Substitutions in a minibinder against PilT

The target was the twitching motility protein PilT from Eubacteriales, or possibly one domain of it: MVKLIMGAAGTGKTKTIIDLVNAAVKEEKGSVVCIAKGDKLKFDISHDARLINVKDYAIDSYPTLLGFVAGLHAGNYDISKVYVDALYKIVDSKDASDAEKFLLDLDAFSAKHSVDFVIALSEESIPATDVMKKYL

The starting design was a minibinder of 87 residues: GKEEEIRRLRHRIANTLAWMRDEARLFPEDLREAYEDFVAKGEGNGEARREYEELLDKIYDRYREIFASLRRRLREARRRLREVLAQ

Co-folded model of the target and the binder:
Amino acid sequence: MVKLIMGAAGTGKTKTIIDLVNAAVKEEKGSVVCIAKGDKLKFDISHDARLINVKDYAIDSYPTLLGFVAGLHAGNYDISKVYVDALYKIVDSKDASDAEKFLLDLDAFSAKHSVDFVIALSEESIPATDVMKKYL
Amino acid sequence: GKEEEIRRLRHRIANTLAWMRDEARLFPEDLREAYEDFVAKGEGNGEARREYEELLDKIYDRYREIFASLRRRLREARRRLREVLAQ
């Protein structure tokens, strides 16, 4: 399953991601991964979740992010939940079509491998499309 | 089955070890970045020194806690693997 958390900047999306991750590590039998840009979440995320700073792995595009998630899962199929904070800060693209393709590819990956995704992104950067609204 | 569980546990052990190696590499990088940022602000700057000391405390606490968590994960996975192999 893929789920979006959308809203304007400063509406608490990152706090929501932190709260969800910290709850998930207490309830999931599988591994929990959180992907973010920078150090904003480093001191708030439970040490039972793997926090990935995209700077450490040169993740800066939809293909590199999808490839990273696929590679991470191939090495550890115990991963059950992946959280992505501030998608549009990780990927510099302003192209709604690219974001839609990513979400569709991620949804197919989620169904095939039984991995749930929660993605936070800002409506101010790219307005929600009909495809994106399916994941709200 | 038993064979799938053994494979899963071996992967979990390997991935926990890889995760530990990554954190071990990142720890000195975090320390170095904190120091370089402090020097860039001026070592005589009292506010910058106070911020640096607070950040150091957070960095040491983070790595102490995450290595404790990873050691616990490794110990638990190794214990479970031994149990499954003994069945």

Two binder helices met the site. The first ran from the target's Gly75, Asn76, Tyr77 and Asp78, across Ala49 and Arg50, to Asp56, Tyr57 and Lys42. The second lay against the target's Lys42, Phe43, His47 and Asp48. The site thus mixed charges of both signs with aromatic rings and accessible backbone groups. All the structures here, and every gain, loss or lack of change, were estimated by computation rather than measured.

The first step was D30L, in the binder's first helix, where Asp30 formed a salt bridge with the target's Lys42. The variant ranked worse than the start and was set aside. It could not be placed on the target with confidence, so its contacts were unknown. Leucine cannot pair with a charge, and a sizeable greasy side chain may also have been a poor neighbour for the tip of the lysine.

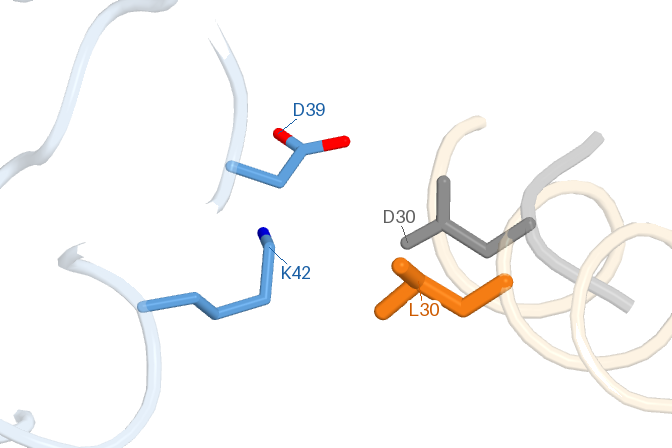
D30L beside the target's Asp39 and Lys42, with the old side chain in gray, the new one in orange and target residues in blue. In every panel, a dashed line is a polar contact in that particular model; the description keeps to bonds found in a majority of the models.

Next came L26R, one helical turn away, at a leucine that only grazed the target's Asp56. The modelled interaction got far weaker, and the leucine stayed. No reliable arrangement of the complex emerged. An arginine near an aspartate might look like a ready salt bridge, but the target's Lys42 was also nearby, and the long, positive side chain may have met repulsion or simply lacked room.

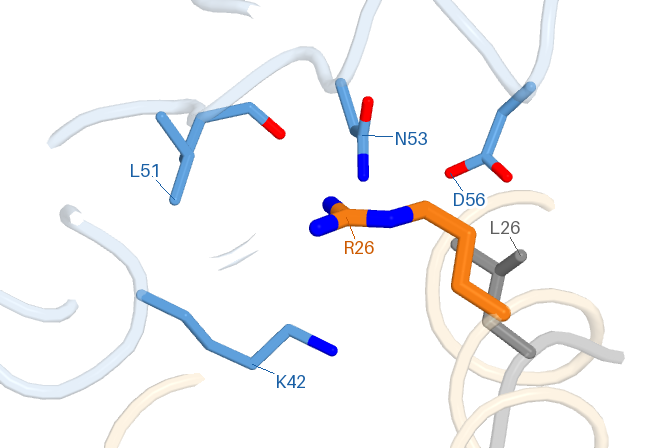
L26R, with the variant laid onto the earlier design's pose, near the target's Lys42, Leu51, Asn53 and Asp56.

D37E lengthened an acidic side chain further along the first helix, where Asp37 had no lasting contact with the target. The ranking was essentially unchanged, and the start remained the best design so far. Glu37 found no steady partner either, so keeping the same charge away from the interface probably altered little that the target could sense.

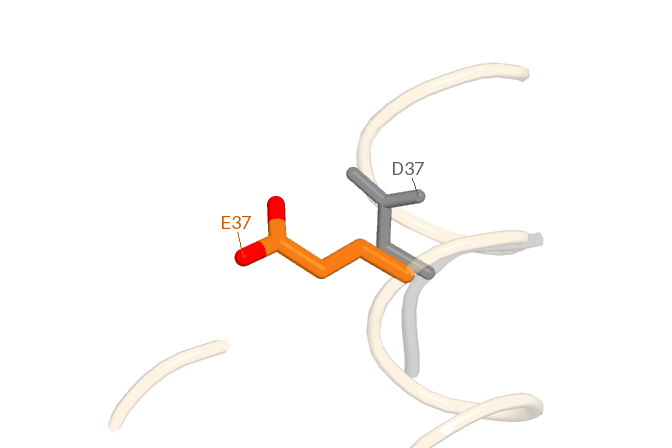
D37E, with no target residue close enough to be drawn.

In the second helix, K58E reversed the charge of a lysine that rested against the target's Phe43. This design ranked far worse and was dropped. Its position on the target was uncertain, leaving only chemistry to suggest a reason. Lysine offers an aromatic ring a long hydrocarbon stem and a positive tip, whereas glutamate is shorter and its negative charge is poorly suited to the electron-rich face of a ring.

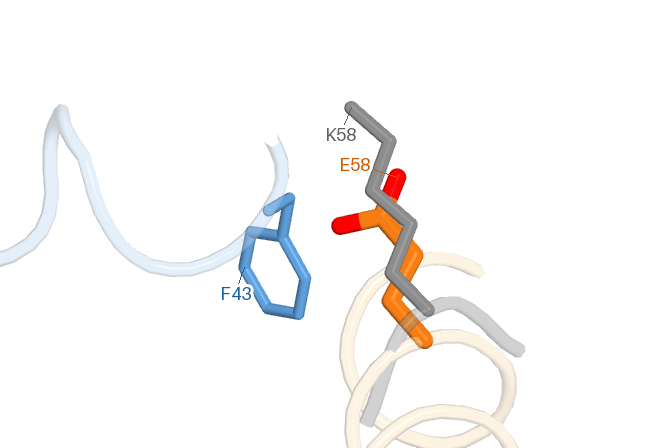
K58E next to the target's Phe43.

R62K kept the positive charge at a position where the binder's arginine lay against the target's Lys42, Phe43 and His47. The modelled interface deteriorated sharply, so Arg62 was retained. The variant gave no trustworthy bound structure. Charge alone appeared insufficient here: arginine ends in a flat guanidinium group that can stack and donate hydrogen bonds in several directions, which lysine's small amino group cannot fully imitate.

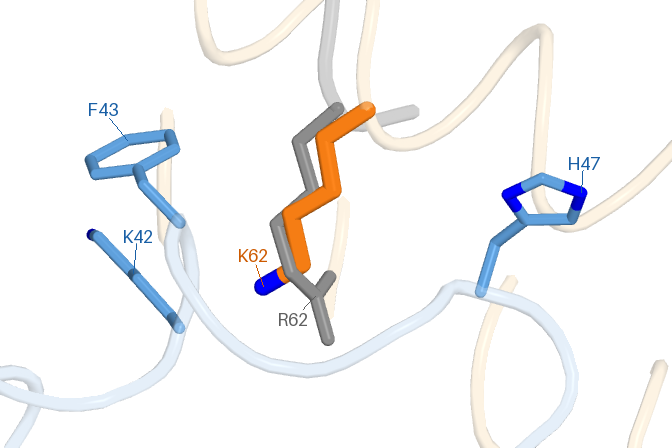
R62K among the target's Lys42, Phe43 and His47.

The following step, W19Q, replaced a first-helix tryptophan that covered the target's Ala49 and Arg50. It ranked far worse than the start and was not kept. The prediction did not settle on a convincing complex. A broad indole ring can shelter an alanine and lie along an arginine, and the smaller, polar glutamine probably supplied too little of that surface.

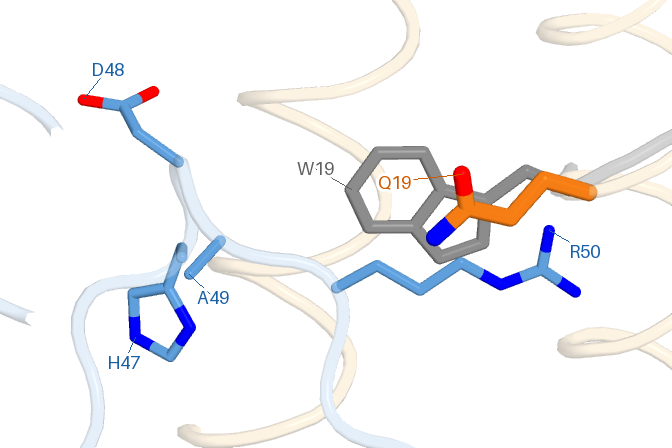
W19Q, with the variant superimposed on the earlier design's pose, beside the target's His47, Asp48, Ala49 and Arg50.

D22E added a methylene group to the binder's Asp22, which made a salt bridge with the target's Arg50 and a hydrogen bond to its Tyr57. The modelled interaction was about as strong as before, and the substitution was not carried forward. Glu22 kept the hydrogen bond but lost the salt bridge, while the binder's Arg62 gained a hydrogen bond to the backbone of the target's Lys42. The loss and the gain may have roughly cancelled.

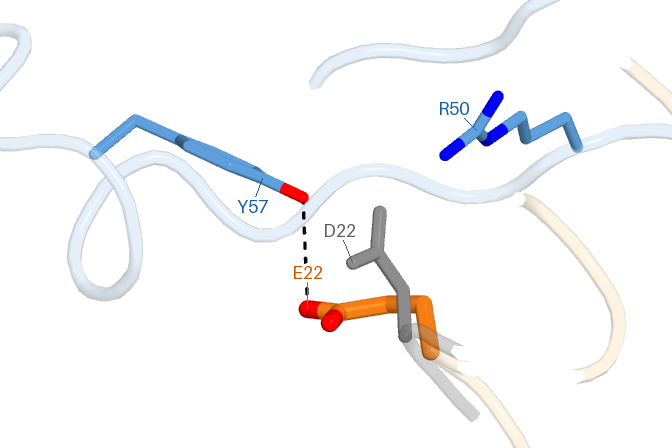
D22E with the target's Arg50 and Tyr57.

I59L exchanged a second-helix isoleucine, which just brushed the target's Phe43, for its isomer. The variant ranked better and became the best design so far. Leu59 now sat against the Phe43 ring, and the binder's Arg62 picked up a hydrogen bond to the backbone of the target's Lys42. Leucine branches one carbon further from the backbone than isoleucine, which probably put its bulk within reach of the ring. It is also generally more comfortable in a helix.

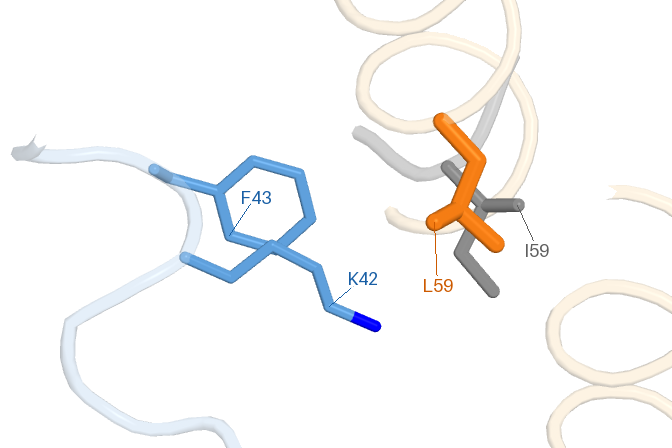
I59L beside the target's Lys42 and Phe43.

On that new background, R62I replaced an arginine that lay against the target's Lys42 and Phe43 and hydrogen-bonded to the backbone of its Lys42 and Ile45. The modelled interaction became much weaker, and the arginine stayed. No dependable placement was found. Isoleucine is short and its side chain cannot donate hydrogen bonds. Together with the lysine result, this suggested that the position needed arginine's particular reach and end group.

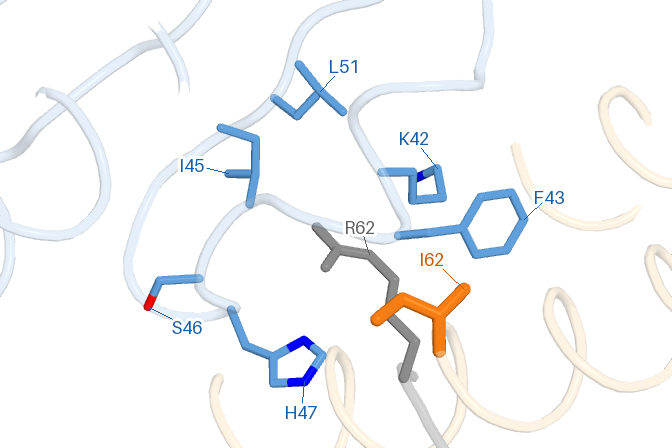
R62I with the target's Lys42, Phe43, Ile45, Ser46, His47 and Leu51.

L59Y then put an aromatic ring in place of the binder leucine that leaned on the target's Phe43. The design ranked far worse, leaving Leu59 in place. How this variant would sit on the target was unresolved. Aromatic rings often pair well, but tyrosine may have been too large and rigid for a spot where the binder's Leu55, Lys58 and Arg62 already surrounded Phe43.

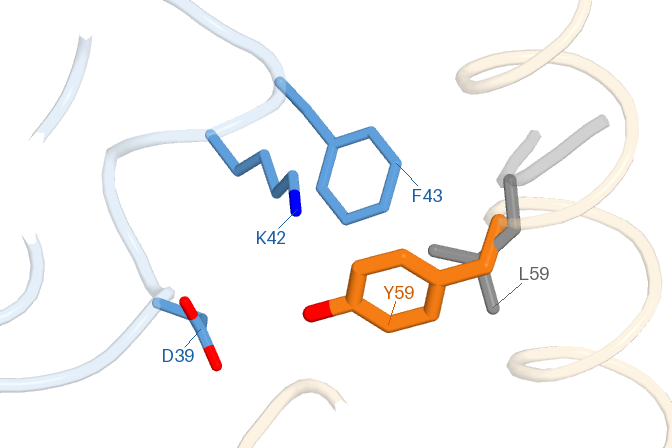
L59Y near the target's Asp39, Lys42 and Phe43.

Further along the second helix, S69R changed a serine that hydrogen-bonded to the target's Asp48. A large deterioration of the modelled interface followed, and the serine was kept. The complex was too uncertain to show whether any salt bridge formed. If the helix passed close enough for a serine to reach Asp48, an arginine may have been too long to fit, whatever its charge.

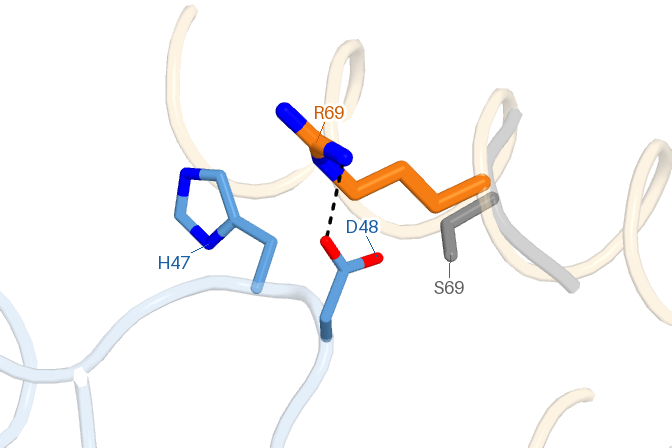
S69R beside the target's His47 and Asp48.

H11L altered the early part of the first helix, where His11 lay against the target's Asn76 and Tyr77 and hydrogen-bonded to the Asn76 backbone. It ranked about level with the best design so far, which kept its histidine. Leu11 made only a glancing contact with the target's Gly75. The contacts did not explain why losing so much cost so little.

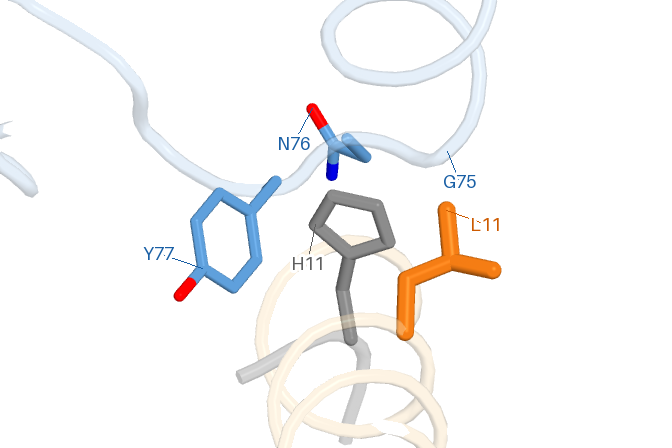
H11L with the target's Gly75, Asn76 and Tyr77.

E65G removed the side chain of a second-helix glutamate that rested on the target's His47. The modelled interface improved, and Gly65 was carried forward alongside Leu59. The glycine hardly touched His47, so added contact could not account for the gain, and glycine usually makes a helix less stable. One possibility was that removing the glutamate relieved crowding, or spared an acidic group from being partly buried near the target's His47 and Asp48.

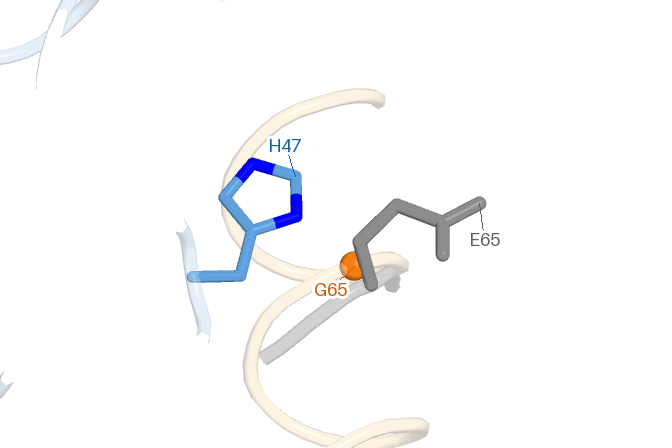
E65G next to the target's His47.

The next step, W19F, put a smaller aromatic residue in place of the binder tryptophan lying over the target's Ala49 and Arg50. It ranked far worse and was discarded. No bound arrangement could be assigned with confidence. Since neither glutamine nor phenylalanine had stood in for tryptophan, the position probably depended on the size and shape of the whole indole, beyond aromatic character alone.

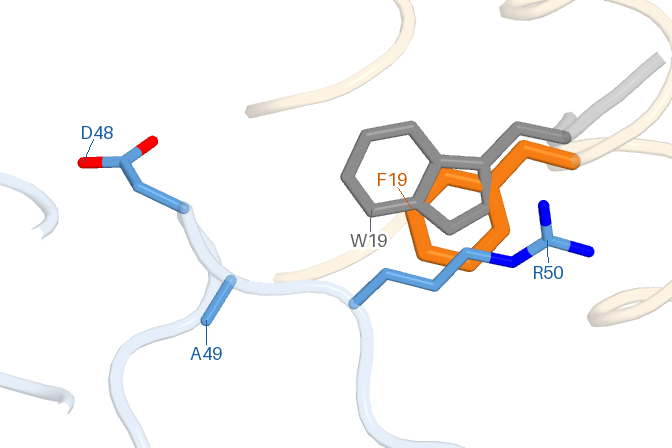
W19F beside the target's Asp48, Ala49 and Arg50.

G65D gave a short acidic side chain to the binder glycine that skimmed the target's His47. The modelled interaction weakened greatly, and Gly65 remained. Asp65 did lie against His47, a reminder that more contact need not mean a better design. Both acidic residues had now ranked below glycine here, consistent with a cost for negative charge or for bulk, though these variants could not separate the two.

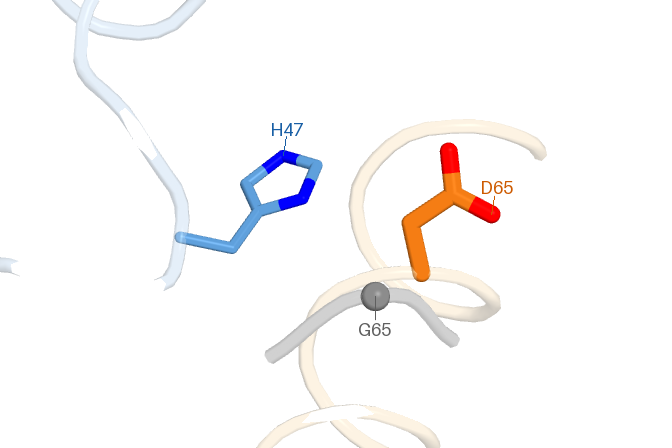
G65D next to the target's His47.

L59Y was then tried in the design carrying Gly65, where Leu59 still sat against the target's Phe43. The variant ranked worse, and leucine was again retained. This time the contacts could be read: Tyr59 lay against the target's Lys42 and Phe43, but a salt bridge between the binder's Glu33 and the target's Lys55 was lost. Making room for the larger ring may have shifted the binder enough to disturb its other helix.

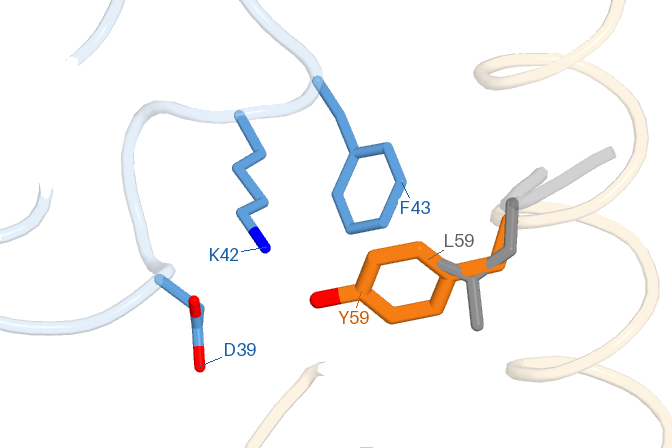
L59Y in the Gly65 design, with the target's Asp39, Lys42 and Phe43.

D30T returned to the binder aspartate that paired with the target's Lys42. The modelled interface held about steady, and Asp30 stayed. Thr30 scarcely reached Lys42. Elsewhere, the binder's Arg12 gained a hydrogen bond to the backbone of the target's Lys29, and its Arg62 came close to the like charge of Lys42. The salt bridge seemed dispensable in this background, so the earlier result with leucine may have owed more to that residue's size and greasiness than to the missing charge.

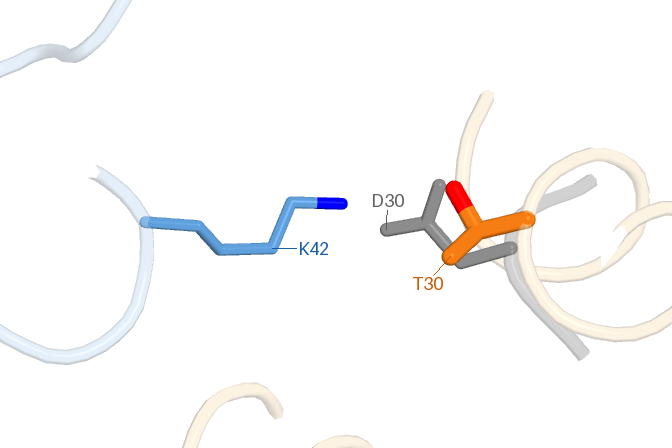
D30T beside the target's Lys42.

N15A trimmed a first-helix asparagine that lay against the target's Asn76. The modelled interaction got stronger, and Ala15 joined Leu59 and Gly65 in the best design so far. Alanine kept the contact with Asn76, while the binder's His11 gained a contact with the target's Gly75 and a hydrogen bond to the Asn76 backbone. The smaller side chain probably let the helix settle closer to this loop, and alanine's preference for helices may have helped.

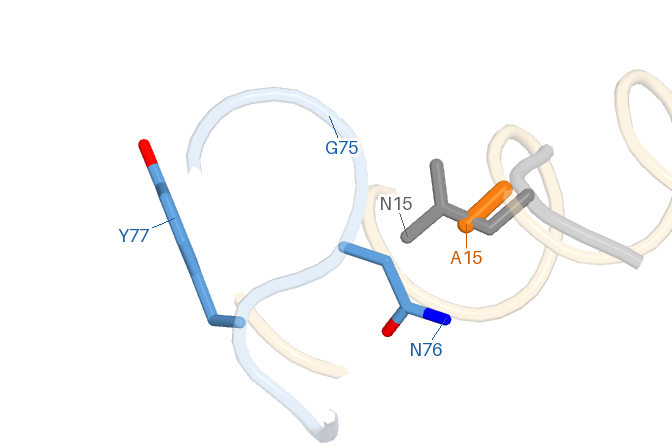
N15A with the target's Gly75, Asn76 and Tyr77.

L26F enlarged the binder's Leu26, which by now rested against the target's Asp56. The variant ranked far worse and was not adopted. It had no reliable placement on the target. Arginine and phenylalanine differ greatly in chemistry but are both larger than leucine, so limited space was the simplest reading of the two results.

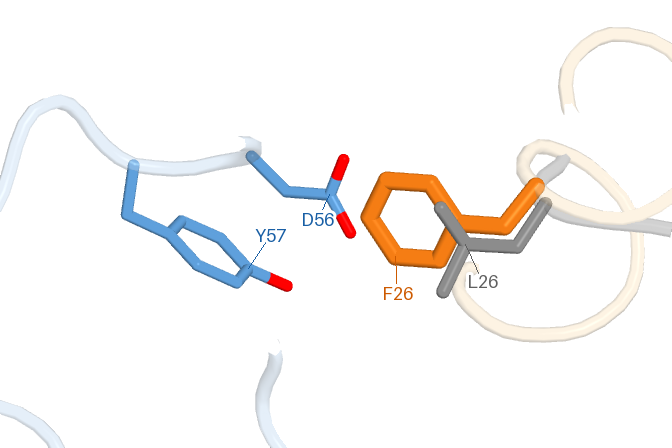
L26F, with the variant overlaid on the earlier design's pose, near the target's Asp56 and Tyr57.

The best design overall carried N15A, I59L and E65G. It ranked far better than the start, and its interface was predicted with confidence. Its sequence was: GKEEEIRRLRHRIAATLAWMRDEARLFPEDLREAYEDFVAKGEGNGEARREYEELLDKLYDRYRGIFASLRRRLREARRRLREVLAQ

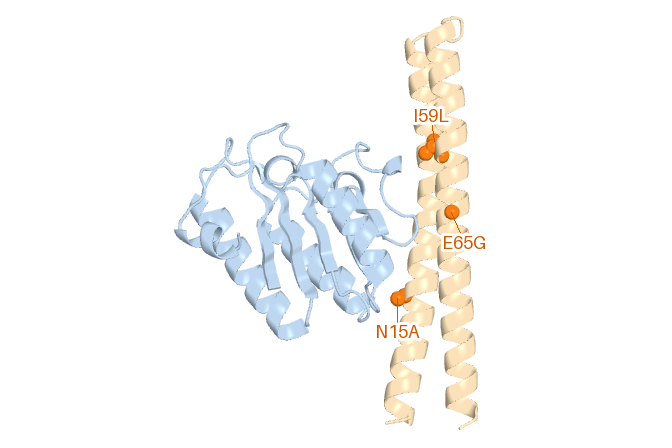
The whole final complex, with the target in pale blue, the binder in pale orange and the side chains that differ from the start as orange spheres.

Taken together, the predictions favored a binder anchored by Trp19 over the target's Ala49 and Arg50, and by Arg62 against the target's Lys42 and Phe43, with a hydrogen bond to the backbone there. Even conservative replacements of these two ranked far worse. Around Phe43 they also favored lysine over glutamate at binder position 58, and leucine over isoleucine or tyrosine at 59.

Elsewhere the predictions favored modest side chains on the binder: alanine at 15 against the target's Asn76, leucine at 26 by Asp56, glycine at 65 by His47, and a hydrogen-bonding serine at 69 by Asp48. Binder positions 11, 22, 30 and 37 were more forgiving, accepting leucine, glutamate, threonine and glutamate respectively with little change. The things to avoid, by these estimates, were bulkier residues at 26, 59 and 69, acidic ones at 58 and 65, leucine at 30, and giving up either Trp19 or Arg62.